The target was a CopZ zinc binding domain-containing protein from Bacillales.

Target sequence: MSDCCSTNVQEVSEKSGSELCPACKEKGKKVKVITLKSMLKPTILSTLNAGLTHYFCSTSKCDVVYFDTDEKKYLTSEVKVSVHQKNSSSDVPICYCFGWTKERIKQSVEEEYVPNPVEHIRENIKEHRCGCEVNNPQGSCCLANVTSYIKSLPK

Starting binder sequence: MPTFSSKREAAEFLIERLEEAARLSGEAFYEAADYIAEVYKQYKSEEDARDLKRIIEVMEYGSGGSPFSSWQKENAKENARDFIQALAR

All structures and effects on binding described here were computed, so they are plausible estimates rather than measurements.

The D48E variant was predicted to bind far more weakly than the starting design and was dropped. Asp48, in binder helix 3, had formed a salt bridge with target Lys37, which glutamate only grazed. The binder's Asp51 also stopped packing against that lysine. Since the charge was unchanged, the extra methylene probably spoiled the geometry.

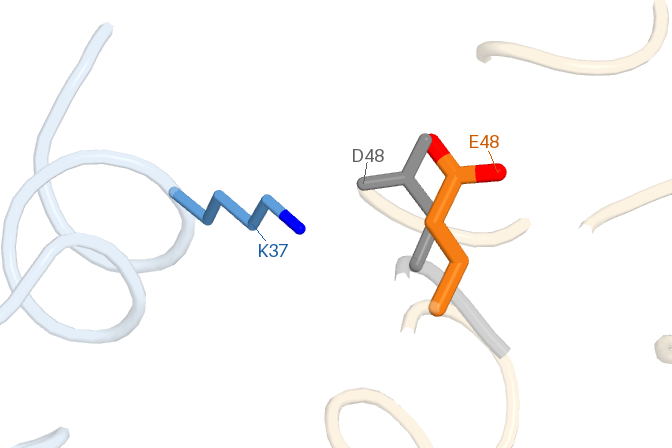
D48E beside target Lys37, with the old side chain gray, the new one orange and the target residue blue. Only one of the repeated predictions is pictured each time, with dashes for its possible hydrogen bonds; a bond that most other predictions lack is treated as absent in the text.

Together, F68G and R89Q improved the modelled interface, and this variant became the parent sequence. In a binder loop, Phe68 had rested against target Phe98, Arg104 and His120, whereas glycine merely brushed target Cys97 and Phe98. At the binder's C-terminus, glutamine met target Thr43 as arginine had. These contacts did not explain the gain, and neither mutation was tested alone.

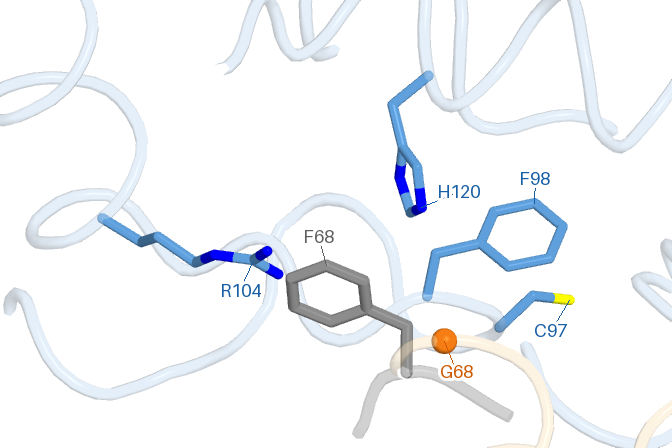
F68G with target Cys97, Phe98, Arg104 and His120.

With D51N, predicted affinity was lower, so the parent stood. This helix 3 position still lay against target Ile34 and Lys37, but its salt bridge to the lysine became a hydrogen bond. A neutral amide was apparently a poorer partner for the positive charge.

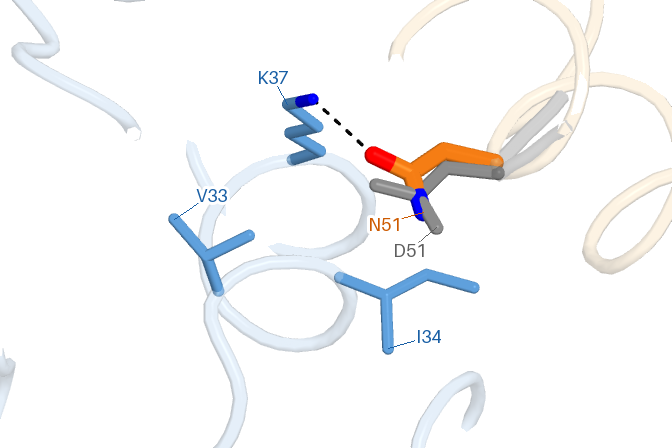
D51N with target Val33, Ile34 and Lys37.

Q85E, in helix 4, left predicted binding about the same and was not kept. Glutamine had made no consistent contact, while glutamate settled against target Pro42, and the backbone of binder Pro67 gained a hydrogen bond to target His120. The additions brought no evident benefit.

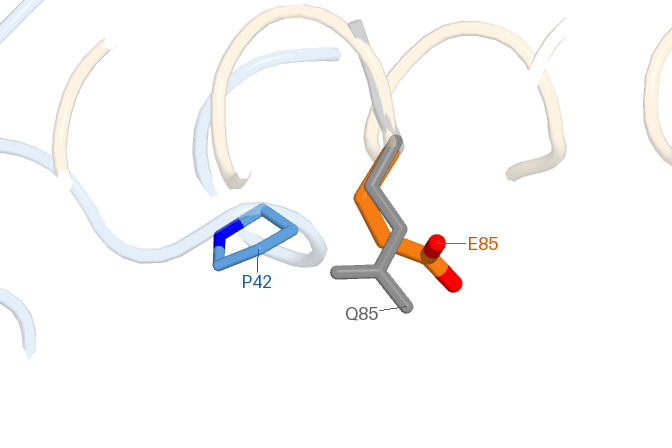
Q85E beside target Pro42.

G68N performed much like the parent in silico, and glycine stayed. Asparagine restored the loop's packing against target Phe98, while binder Gln89 lost touch with target Thr43. Filling the space beside Phe98 seemed to offer little overall.

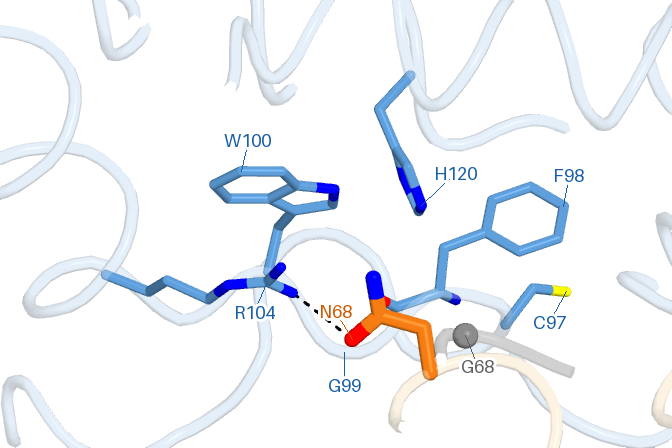
G68N with target residues including Cys97, Phe98, Arg104 and His120.

The F83E mutation was predicted to impair binding and was discarded. The ring, on helix 4, had leaned on target Lys37. Glutamate hardly reached that lysine or target Leu45, and binder Ala86 lost its contact with the leucine. A lysine offers a hydrocarbon stem as well as a charge, and this position probably needed nonpolar packing.

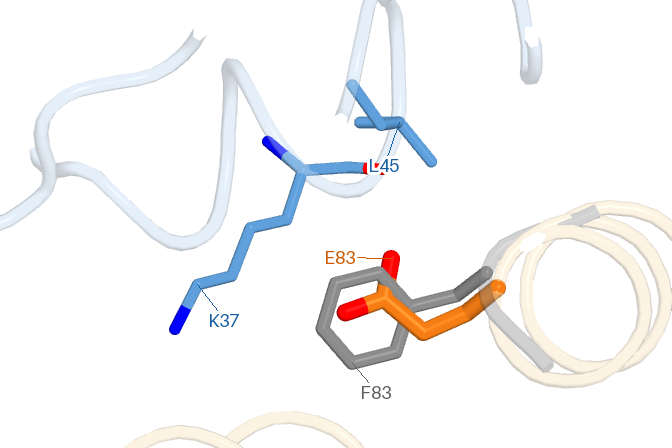
F83E with target Lys37 and Leu45.

With D51V the modelled interface deteriorated, leaving the parent in place. Valine still met target Ile34 and Lys37 but could not form the salt bridge, and packing elsewhere against target Ile34, Ser38 and Leu45 fell away. Taken with D51N, this suggested that the negative charge mattered at binder position 51.

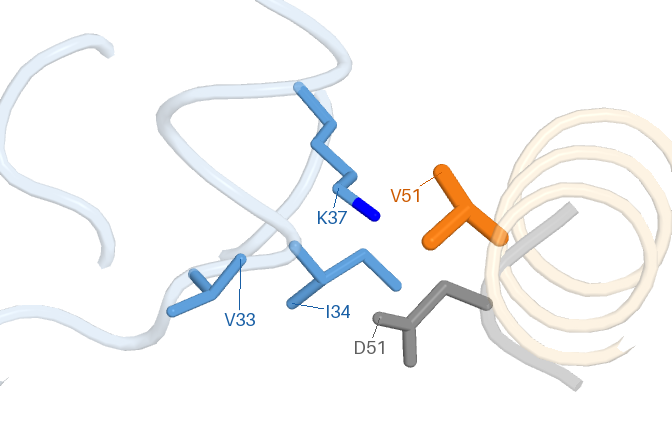
D51V with target Val33, Ile34 and Lys37.

Y40F outperformed the parent sequence in silico and was carried forward. Neither aromatic residue at this helix 2 position contacted the target consistently, so the interface offered no explanation. Removing the hydroxyl may have helped the binder's own packing.

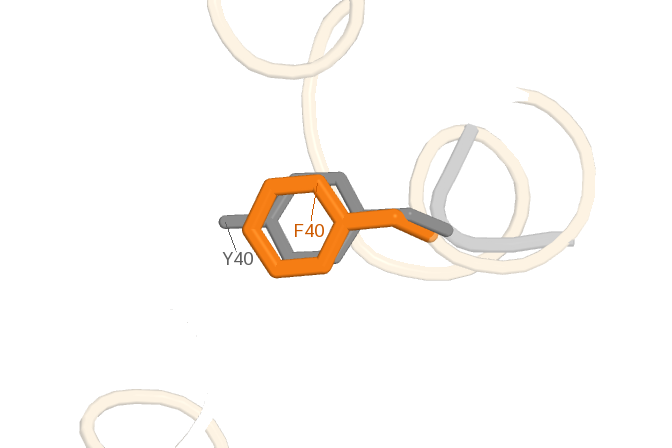
Y40F, with no target residue near enough to be drawn.

For N79E, predicted affinity was far lower, and the variant was rejected. From helix 4, Asn79 had sat against target Ser38 and hydrogen-bonded to target Lys80 and the backbone of Val134. With glutamate, the binder could not be placed reliably. A longer side chain unable to donate a hydrogen bond presumably did not fit that polar site.

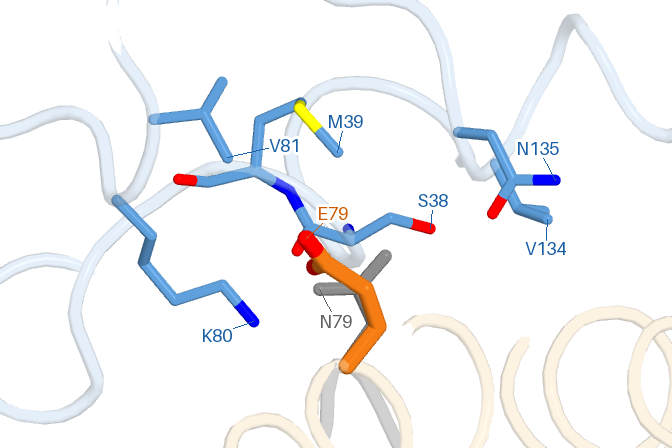
N79E laid onto the parent's pose, with target residues including Ser38, Lys80 and Val134.

D82W made little difference to predicted binding and was not adopted. Asp82, on helix 4, had touched target Pro42 and formed a salt bridge with target Lys80. Tryptophan lost the charge pairing but kept the packing and spread onto target Leu40 and Lys41. The wider footprint, with new contacts elsewhere, may have offset the loss.

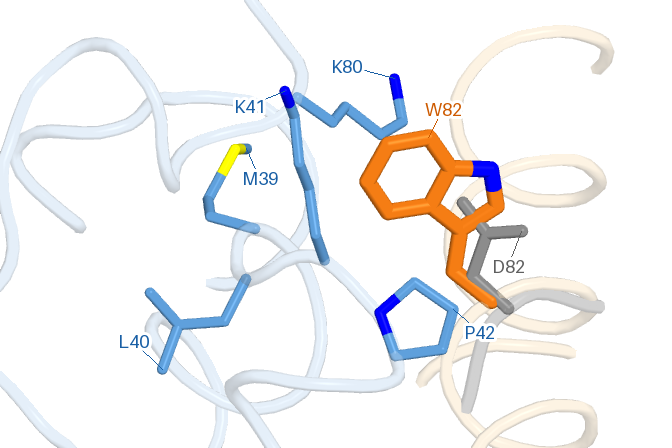
D82W with target Met39, Leu40, Lys41, Pro42 and Lys80.

The variant carrying W71F and Q72S, both in helix 4, underperformed in silico and was set aside. Binder Trp71 had covered target Pro93, Cys97 and Gly99, while phenylalanine met Cys97 and Asn135. Binder Gln72 had touched target Cys97 and hydrogen-bonded to Asn135 and the backbone of Arg129 and Gly131, whereas serine found no lasting partner. Binder Tyr61 also lost target Cys130 and Gly131. Either mutation, or both, could have been responsible.

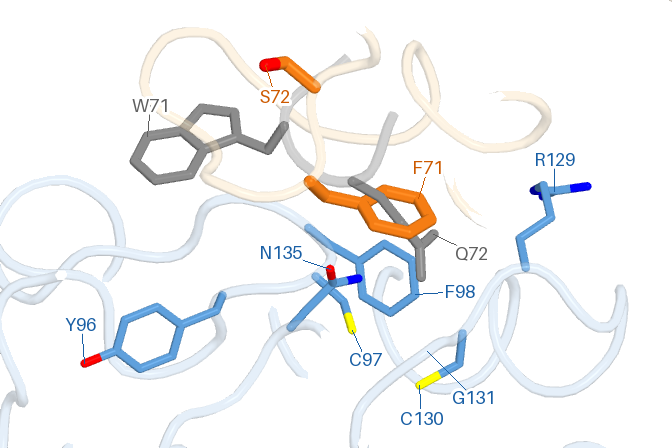
W71F and Q72S with target residues including Cys97, Arg129, Gly131 and Asn135.

Q72G was predicted to bind about as tightly as the parent, which was retained. The glutamine's contacts vanished, but the glycine backbone hydrogen-bonded to target Asn135 and the backbone of target Cys97. Further along helix 4, new backbone hydrogen bonds reached target Asn135 and Lys80. The main chain apparently compensated, perhaps because glycine allowed a closer approach than serine had.

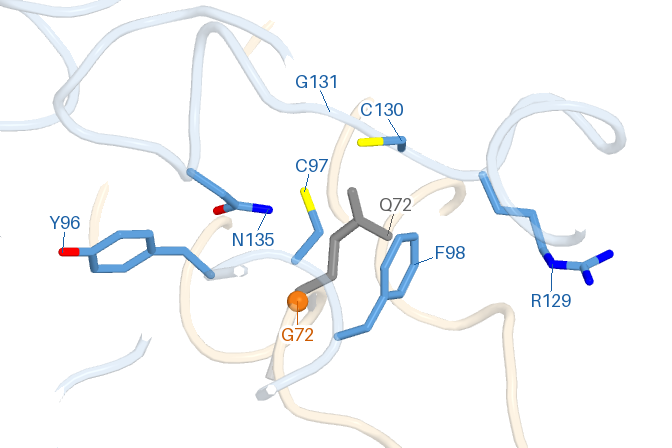
Q72G with target residues including Cys97, Arg129, Gly131 and Asn135.

Combining R54H and D82H left predicted affinity essentially level, and neither was kept. On helix 3, histidine lay against target Ile34 as arginine had. On helix 4, histidine stayed against target Pro42 and Lys80 without the salt bridge, again suggesting that this charge pair was dispensable.

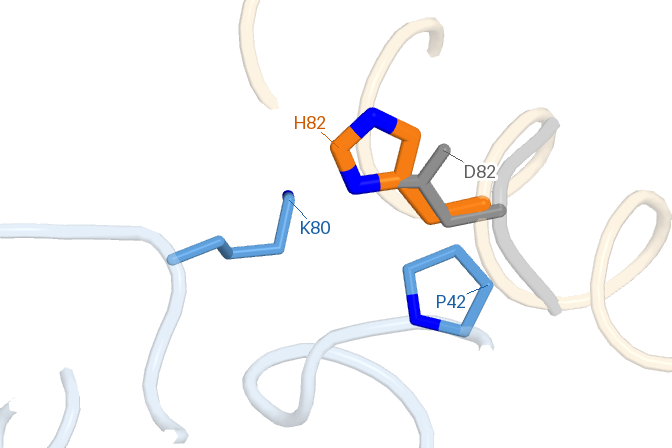
D82H with target Pro42 and Lys80.

The N79Q variant was predicted to bind more weakly, and asparagine stayed. Glutamine kept the contact with target Ser38 and the hydrogen bond to target Lys80, but it rested against target Val134 instead of bonding to its backbone. A new hydrogen bond between binder Asn75 and target Asn135 did not make up the difference. Since both longer side chains fared worse, this site probably required asparagine's shorter reach as well as its amide.

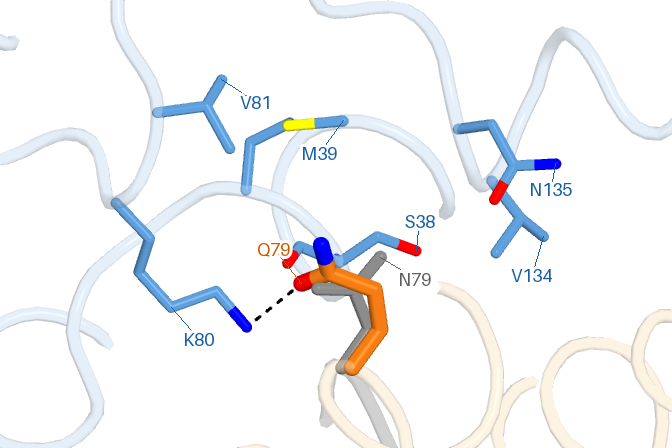
N79Q with target residues including Ser38, Lys80, Val134 and Asn135.

R54K was roughly neutral in silico, so arginine remained. Both side chains rested on target Ile34, as histidine had, which suggested that this helix 3 contact accepted several shapes.

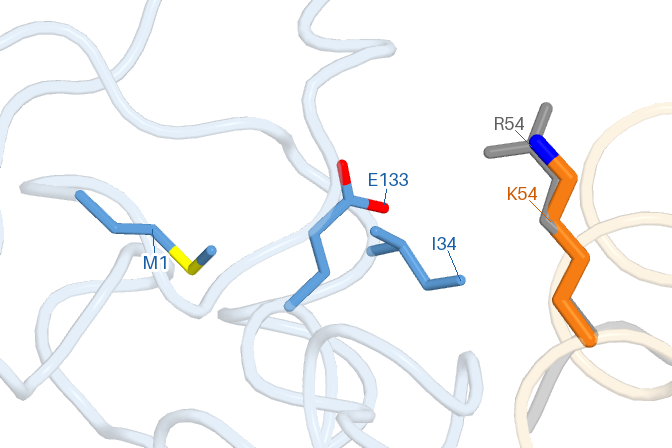
R54K with target Met1, Ile34 and Glu133.

The E78S mutation was predicted to improve binding and was kept. On helix 4, glutamate had only skimmed target Lys80, whereas serine formed a hydrogen bond with it. A short, well-placed hydroxyl seemed to suit the lysine better than a flexible acid that never paired with it.

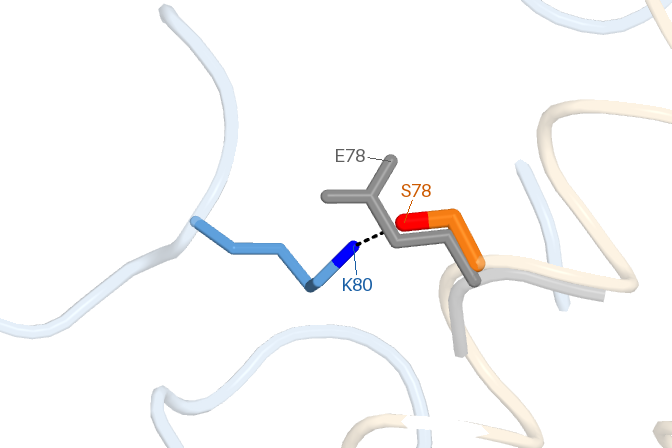
E78S beside target Lys80.

This last variant was the best overall. It carried Y40F, F68G, E78S and R89Q, and it was predicted to bind far more tightly than the starting design, with a confidently modelled interface.

Final binder sequence: MPTFSSKREAAEFLIERLEEAARLSGEAFYEAADYIAEVFKQYKSEEDARDLKRIIEVMEYGSGGSPGSSWQKENAKSNARDFIQALAQ

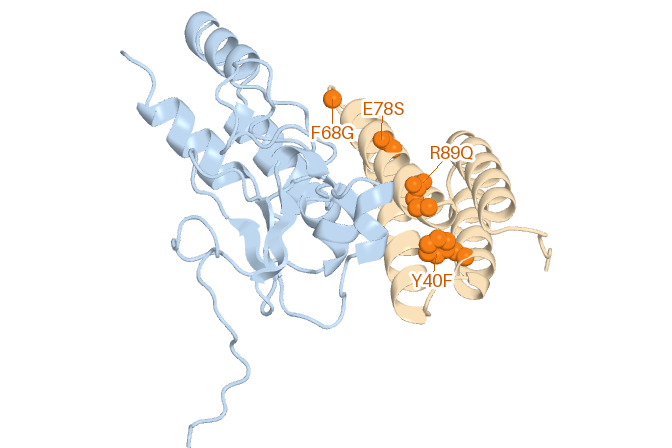
The whole final complex, with the target pale blue, the binder pale orange and the side chains that differ from the start as orange spheres.

The predictions favored a binder that met this target with helices 3 and 4, using short polar side chains at the most sensitive sites. Target Lys37 was best served by aspartates at binder positions 48 and 51, with the nonpolar ring of binder Phe83 alongside. Binder Asn79 linked target Lys80 to the backbone of target Val134, and a small hydroxyl at position 78 gave that lysine another partner. The binder's large Trp71 ring and Gln72 amide engaged the target surface around Cys97 and Gly131, although glycine could stand in at 72. Away from the interface, phenylalanine was preferred to tyrosine at binder position 40.

Binder positions 54, 82 and 85 tolerated the substitutions tried, and loop position 68 needed no bulky side chain. The predictions argued against lengthening the side chain at 48 or 79, removing the charge at 51, putting an acid at 83, or shrinking 71 and 72 together.